User: How does an antibody grip a site where exposed carboxylates, costly to pull out of water, sit beside methionines and lysines? The target is a putative Fis-like DNA-binding protein from bacteria, and the binder is an Fv.

Target: MKRSNELSDCVKRSLERYFKDMDGEKPTSIYEMVLKNIEKPMIETVLGKAAGNLSLASQMLGVTRNTLRKKMQQLRIKG

Starting Fv: VH: QVQLQQSDAELVKPGASVKISCKASGYNFTNFNLHWAKQKPEQGLEWIGYIYVFRDETKYNEKFKGKATLTADKSSSTAYMQLNSLTSEDSAVYFCKRLGYSHWGQGTTLTVSS VL: DIQMTQSPASLSVSVGETVTITCRASENIKSELAWYQQKQGKSPQLLVYAANKLKDGVPSRFSGSGSGTQYSLKINSLQSEDFGSYYCQHSKNYPLTFGGGTRLEIK

The two are predicted to dock like this:
Amino acid sequence: MKRSNELSDCVKRSLERYFKDMDGEKPTSIYEMVLKNIEKPMIETVLGKAAGNLSLASQMLGVTRNTLRKKMQQLRIKG
Amino acid sequence: QVQLQQSDAELVKPGASVKISCKASGYNFTNFNLHWAKQKPEQGLEWIGYIYVFRDETKYNEKFKGKATLTADKSSSTAYMQLNSLTSEDSAVYFCKRLGYSHWGQGTTLTVSS
Amino acid sequence: DIQMTQSPASLSVSVGETVTITCRASENIKSELAWYQQKQGKSPQLLVYAANKLKDGVPSRFSGSGSGTQYSLKINSLQSEDFGSYYCQHSKNYPLTFGGGTRLEIK
């Protein structure tokens, strides 16, 4: 089913484009870049579903409230 | 479409300093190394170094340490190279470039003349 | 530092000929090598990266080959627009260094 592979395919396509744009130069920050690009929309979407409730959003995400708060600061997400 | 637009040619006196700019557009400026190279007509190309804004990282060819300083302004997507204590040996065309990309900057001619 | 020795320094050839330009690295660069073309008064342009990968839009008459310390750029059926200077550059480690260049002139 195409939907079950959608996130994985998106990451693969994005990285393939990034490697093509590098034209043989070796990237040094892929892990951090991918993580930030995925974590921000994930947290924003869950916050929306939780209507801004940090306790509920942290439960949905499976992280502590403190962890969620820290990631929101790092990713510059407004609570 | 990647573009690297460099500042205009410079004519300067020995002992002075100069700052050459390279304005990037058409790609995410912070995500790629931006390299600088020197070309003299009779001596070919020399790599000077790079700046990598994502990690706030610079790397220099040892030959150019103390001579060149690489900086960048993220908000204007502009990289800079400052060359200090200029001598006639610094007269050259200077390029900014992405390694492995077709598009180099157009070059900035520096003439150091007494 | 890795030294790149490029040969020949210059070459006079006719349209339609096949030419080969070589670069020798002072140590194994594991195919981390690019070839550039520079026309007079212009910036260099990438032809080949990773020793043998042709950049999109570059004519197929250009090809790169080699491994270890020995690398070549081959131009089959030379065209009038191919005249200019050619440089190799390694990217194995820092500092990145260029070959001394090859001036390709029309005979």
């Amino acid at each position: 089913m195409k939907r079950s592979n959608e996130l994985s395919d998106c990451v693969k396509r994005s990285l393939e484009r990034y490697f093509k744009d590098m034209d043989g130069e070796k990237p040094t920050s892929i892990y951090e870049m991918v993580l930030k690009n995925i974590e921000k929309p994930m947290i924003e979407t869950v916050l929306g579903k939780a209507a801004g409730n940090l306790s509920l959003a942290s439960q949905m995400l499976g992280v502590t409230r403190n962890t969620l708060r820290k990631k929101m600061q790092q990713l510059r997400i407004k609570g | 479409q990647v573009q690297l637009q460099q500042s205009d040619a410079e004519l300067v006196k020995p002992g002075a300093s100069v700052k050459i700019s390279c304005k990037a557009s058409g790609y995410n400026f912070t995500n790629f190394n931006l390299h600088w190279a020197k070309q003299k007509p009779e001596q070919g190309l020399e790599w000077i170094g790079y700046i990598y804004v994502f990690r706030d990282e610079t790397k220099y060819n040892e030959k150019f340490k103390g001579k060149a300083t690489l900086t960048a302004d993220k908000s204007s997507s502009t990289a800079y190279m400052q060359l200090n204590s200029l001598t006639s040996e610094d007269s050259a065309v200077y390029f900014c470039k992405r390694l492995g990309y077709s598009h180099w900057g157009q070059g900035t001619t520096l003439t150091v003349s007494s | 530092d890795i030294q790149m020795t490029q040969s020949p320094a210059s070459l006079s050839v006719s349209v339609g000929e096949t030419v080969t330009i070589t670069c020798r690295a002072s140590e194994n660069i594991k195919s981390e090598l690019a070839w550039y073309q520079q026309k007079q008064g212009k910036s260099p342009q990438l032809l080949v990266y990773a020793a043998n990968k042709l950049k999109d839009g570059v004519p197929s008459r250009f090809s790169g080959s080699g491994s270890g310390t020995q690398y070549s750029l081959k131009i089959n059926s030379l065209q009038s627009e191919d005249f200019g200077s050619y440089y190799c550059q390694h990217s194995k480690n820092y500092p990145l260094t260029f070959g001394g260049g090859t001036r390709l002139e029309i005979k």

Advisor: It has to replace that water with polar partners while covering the nonpolar surface. All structures and binding outcomes here are computed, and none is measured. Numbering runs sequentially along each chain, not by an antibody scheme. Each candidate is compared with the baseline, the best design so far.

User: Would heavy N33F with F54H compromise the binder's hold?

Advisor: Yes, the predicted hold weakens. Heavy N33 hydrogen-bonds to target E25, which phenylalanine cannot do, and heavy F54 rests against target S29, E32 and M33. The candidate has no reliable pose, and neither edit can be blamed alone.

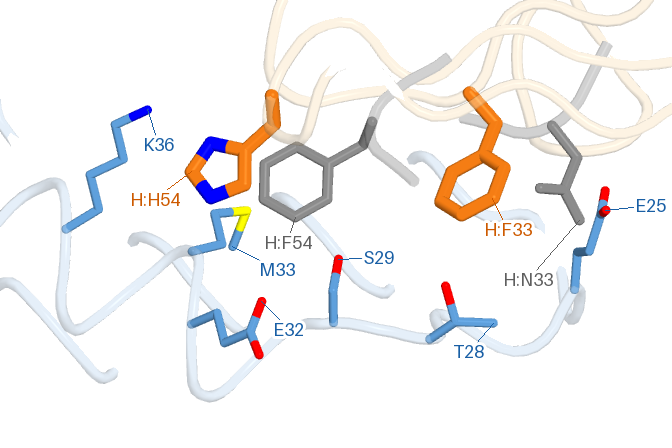
Heavy N33F and F54H appear near target E25, S29, E32 and M33, with old side chains gray, new ones orange and target residues blue. In every panel, a dashed line is a polar contact in that particular model; the discussion ignores those that don't recur across predictions.

User: How would you classify heavy F54A?

Advisor: As affinity-reducing, by prediction. No dependable pose emerges, but a methyl group presumably gives up the ring's packing on target S29, E32 and M33 without offering any interaction in return.

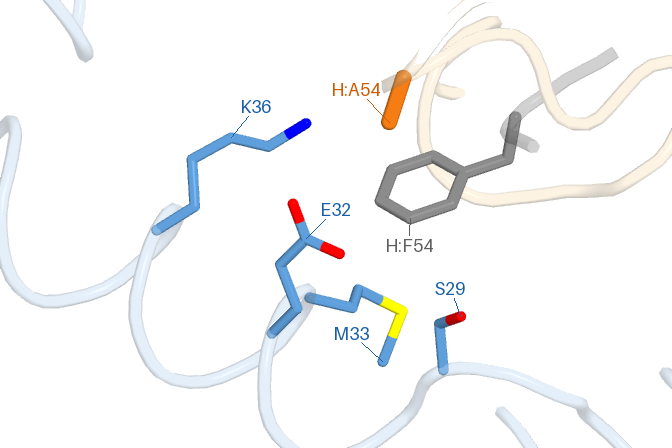
Heavy F54A is shown with target S29, E32, M33 and K36.

User: How would heavy Y101K change engagement?

Advisor: Modelled engagement stays about the same. Tyrosine lies against target D23; lysine keeps that contact, bonds to it through the backbone and forms a salt bridge with target E25. Heavy H35 loses its bond to E25, however, which may offset the gains.

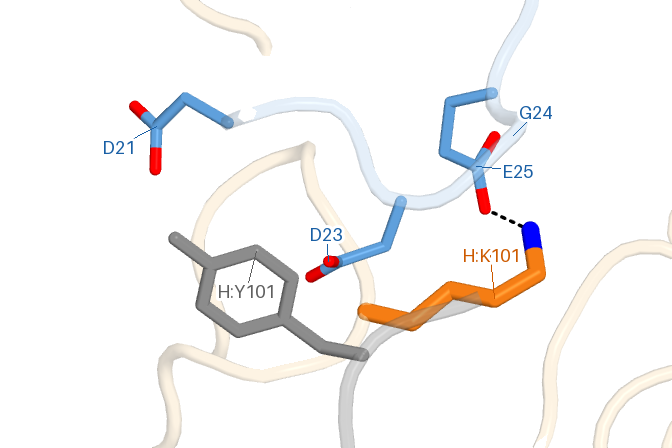
Heavy Y101K is shown with target D23 and E25.

User: Does heavy F32R bind better than the baseline?

Advisor: No, predicted binding is on a par. Arginine keeps the packing on target Y18 and M22 and turns the D21 contact into a salt bridge, while heavy R55 loses its bond to target S29. The new ion pair may barely repay the cost of shedding water.

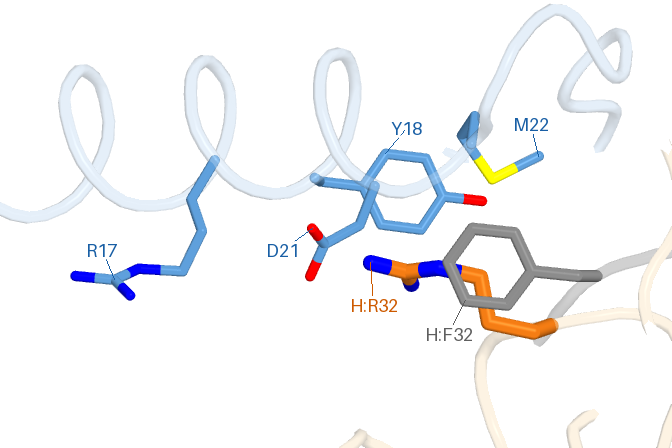
Heavy F32R is shown with target Y18, D21 and M22.

User: Does heavy R55H improve complementarity?

Advisor: No, computed binding worsens. Arginine hydrogen-bonds to target S29 and the backbone of T28. Histidine may be too short to reach them, though its placement is uncertain.

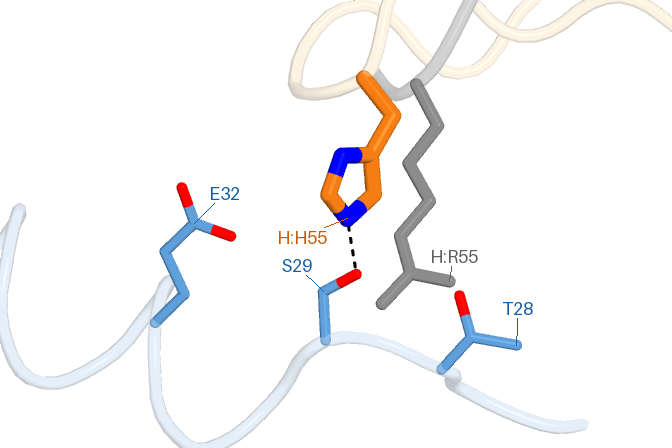
Heavy R55H is shown with target T28, S29 and E32.

User: Would heavy L99F loosen the hold?

Advisor: Yes, it is expected to. Leucine, in CDR-H3, sits against target E25. A rigid ring may crowd that spot, but there is no trustworthy pose to confirm it.

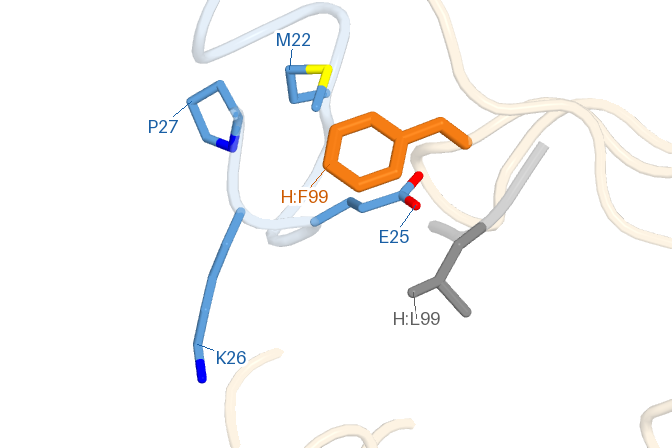
Heavy L99F is laid onto the earlier design's pose beside target M22, E25, K26 and P27.

User: Is heavy F32Y with Y101H enhancing, reducing or neutral?

Advisor: Strongly affinity-enhancing in the prediction, and it becomes the baseline. Heavy Y32 keeps the ring packing and adds a hydrogen bond to target D21. Heavy H101 bonds to target E25 and, through its backbone, to D23. Heavy S102 and light S91 also gain bonds to this acidic loop, while heavy H35 loses one. Hydrogen-bond donors suit carboxylates, but this candidate cannot separate the two edits.

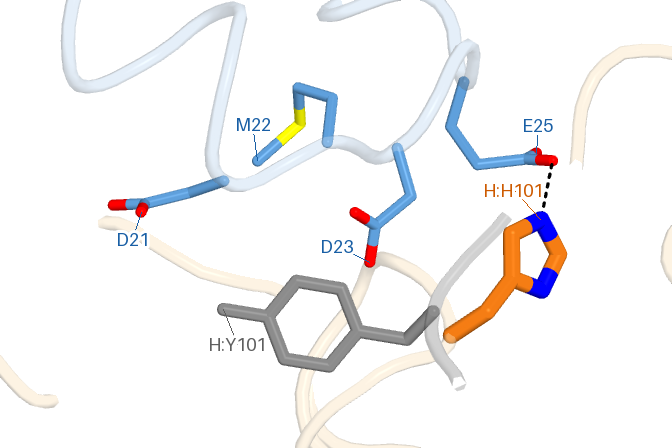
Heavy Y101H is shown with target D21, M22, D23 and E25.

User: What does heavy R55N do to engagement?

Advisor: It weakens predicted engagement. In this baseline, arginine bonds to target S29 and forms a salt bridge with target E32. The short, neutral asparagine only grazes them, so lost reach and charge are plausible causes.

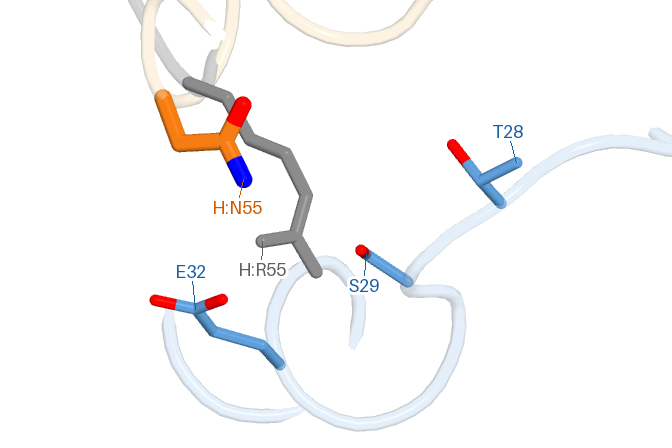
Heavy R55N is shown with target T28, S29 and E32.

User: Compared with the baseline, does heavy L99I improve binding?

Advisor: Yes, predicted binding improves, and the edit is carried forward. Both isomers touch target M22 and E25, so the contacts do not explain the gain. Branching nearer the backbone may simply fit better.

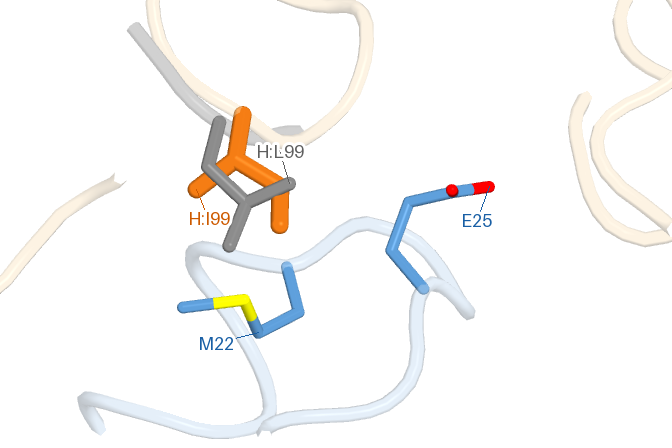
Heavy L99I is shown with target M22 and E25.

User: Does heavy F54I make the interface more complementary?

Advisor: No, modelled binding is essentially unchanged. Isoleucine leaves target S29 and E32, keeps M33 and K36, and adds a backbone bond to K36. Bonds elsewhere are both gained and lost. An aromatic ring appears unnecessary here.

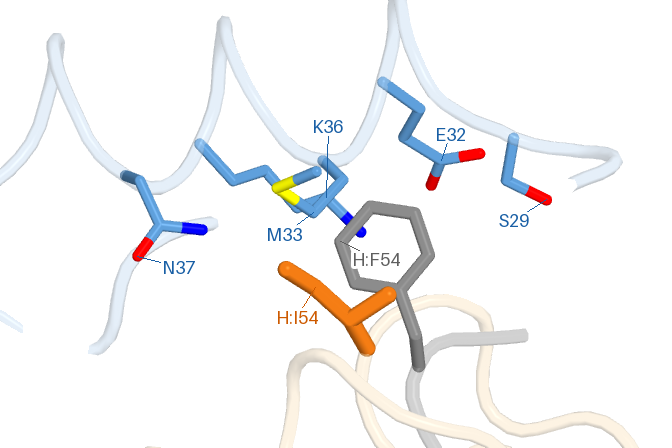
Heavy F54I is shown with target S29, E32, M33 and K36.

User: Would heavy N31H with I99R compromise the hold?

Advisor: Unlikely; the predicted hold stays level, so the baseline stands. Heavy H31 adds a bond to target N37. Heavy R99 keeps the packing on target M22 and E25, pairs with E25's charge and bonds to the K26 backbone, while heavy H101 loses its E25 bond. Extra polar contacts need not bring a net gain.

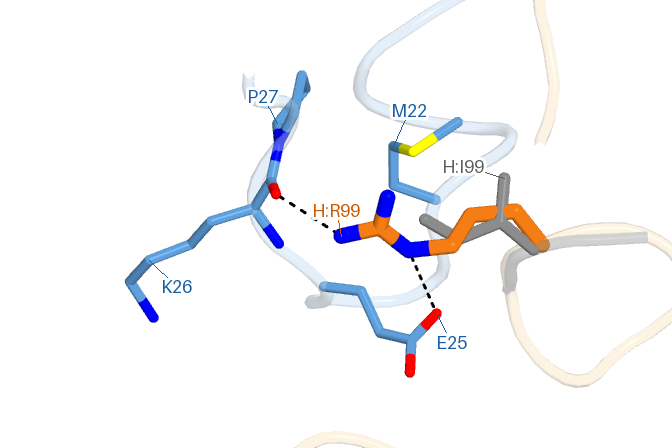
Heavy I99R is shown with target M22, E25 and K26.

User: How do you classify heavy I99T with H101K?

Advisor: As sharply affinity-reducing in the model. Threonine still touches target M22 and E25, though with less nonpolar surface. Lysine merely leans on E25, losing histidine's bonds to it and to D23, and heavy S102 also loses its backbone bond to D23. The grip on the loop seems to unravel, through either edit or both.

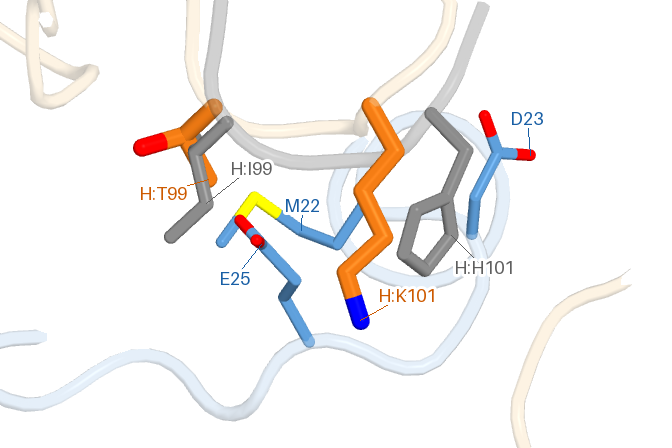
Heavy I99T and H101K are shown with target M22, D23 and E25.

User: How would heavy F54S alter engagement?

Advisor: It strengthens predicted engagement and joins the baseline. Serine gives up the ring's contacts with target S29 and M33 but hydrogen-bonds to target E32 and still touches K36. Heavy T30 and N31 gain bonds to K36, and heavy N33 to target T28, although bonds to S29 and from heavy H101 to target E25 disappear. A small hydroxyl side chain may let the loops settle against the helix while supplying a bond that alanine cannot.

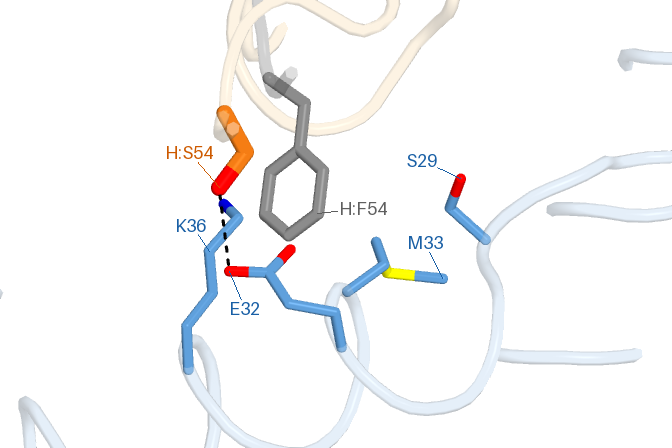
Heavy F54S is shown with target S29, E32, M33 and K36.

User: Does the heavy Y52F version improve on the baseline?

Advisor: No, computed binding declines. Tyrosine bonds to target E32 and the M33 backbone, whereas phenylalanine only touches S29. The bonds from heavy S54 to target E32 and from heavy T30 and N31 to target K36 also go, suggesting that the hydroxyl organizes a wider network.

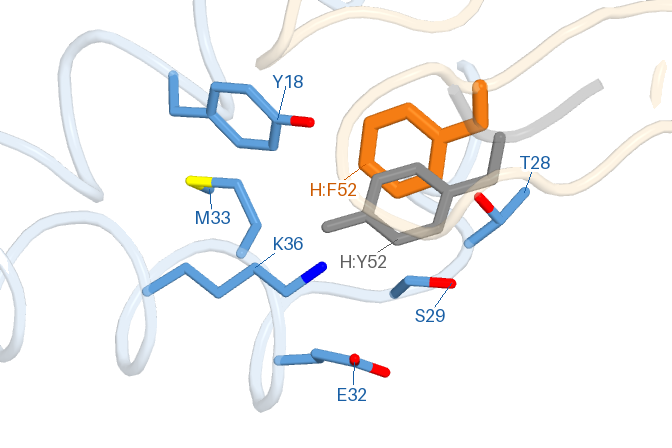
Heavy Y52F is shown with target S29, E32, M33 and K36.

User: Does the reversion heavy Y32F improve complementarity?

Advisor: No, predicted binding is about the same, and tyrosine stays. Phenylalanine covers target Y18 and M22 but loses D21, so that hydrogen bond looks dispensable. This points to heavy Y101H as the main source of the earlier paired gain, although the background has since changed.

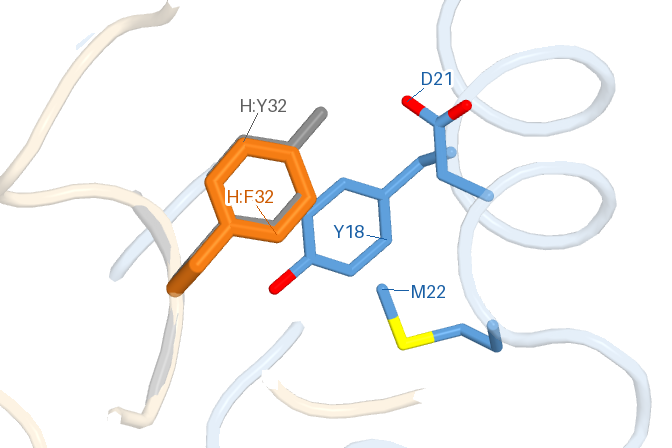
Heavy Y32F is shown with target Y18, D21 and M22.

User: Would heavy Y52W with I99Y weaken the hold?

Advisor: Yes, the predicted loss is large. Tryptophan keeps only target S29, dropping the bonds to target E32 and M33, and neighbouring bonds to K36 and T28 vanish. Heavy Y99 retains its packing and gains a bond to the target K26 backbone. The losses resemble those of heavy Y52F, but either larger ring could contribute.

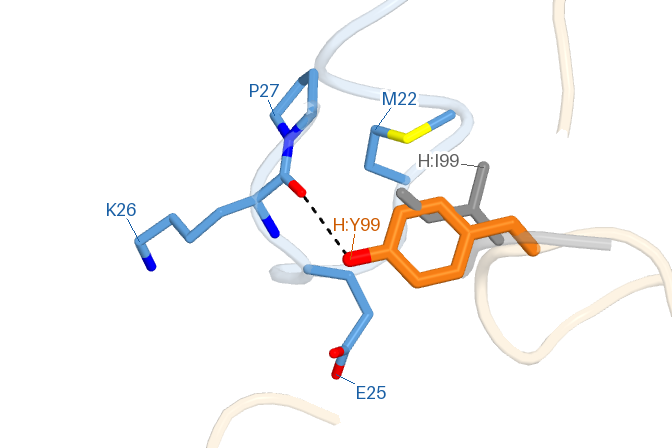
Heavy I99Y is shown with target M22, E25, K26 and P27.

User: Which design is best overall?

Advisor: The one carrying heavy F32Y, F54S, L99I and Y101H, with the light chain unchanged. It has a confidently modelled interface and is predicted to bind far better than the start.

Final Fv: VH: QVQLQQSDAELVKPGASVKISCKASGYNFTNYNLHWAKQKPEQGLEWIGYIYVSRDETKYNEKFKGKATLTADKSSSTAYMQLNSLTSEDSAVYFCKRIGHSHWGQGTTLTVSS VL: DIQMTQSPASLSVSVGETVTITCRASENIKSELAWYQQKQGKSPQLLVYAANKLKDGVPSRFSGSGSGTQYSLKINSLQSEDFGSYYCQHSKNYPLTFGGGTRLEIK

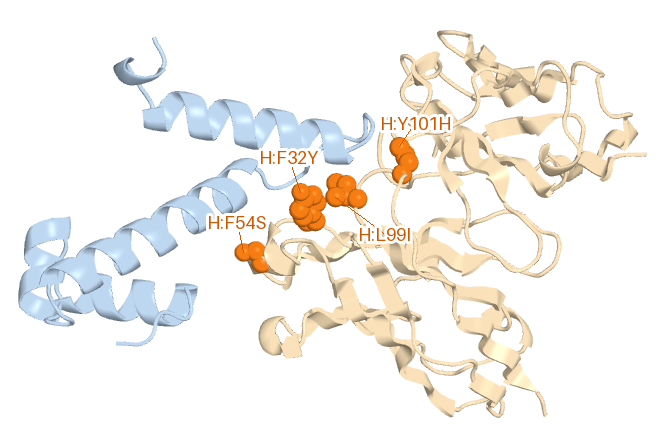
The final complex shows the target in pale blue and the binder in pale orange, with side chains that differ from the start as orange spheres.

User: What does this target want from a binder?

Advisor: Around target D23 and E25, the predictions favor histidine at heavy 101 and isoleucine at heavy 99, with the CDR-H3 backbone supplying hydrogen bonds. Unedited salt bridges surround them: heavy K97 to target E25, heavy R98 to target D21, light K55 to target D23 and light E32 to target K26. Heavy 32 covers target Y18 and M22, and tyrosine, phenylalanine and arginine all appear to serve.

Along the helix bearing target E32 and K36, the predictions favor tyrosine's hydroxyl at heavy 52, a small hydrogen-bonding serine at heavy 54 and a long, positive arginine at heavy 55. They argue against removing the hydroxyl at heavy 52, placing alanine at heavy 54, shortening heavy 55 or putting an aromatic ring at heavy 99. Despite the site's acidity, no candidate that adds lysine or arginine improves predicted binding, so well-placed donors and close fit look more useful than extra charge.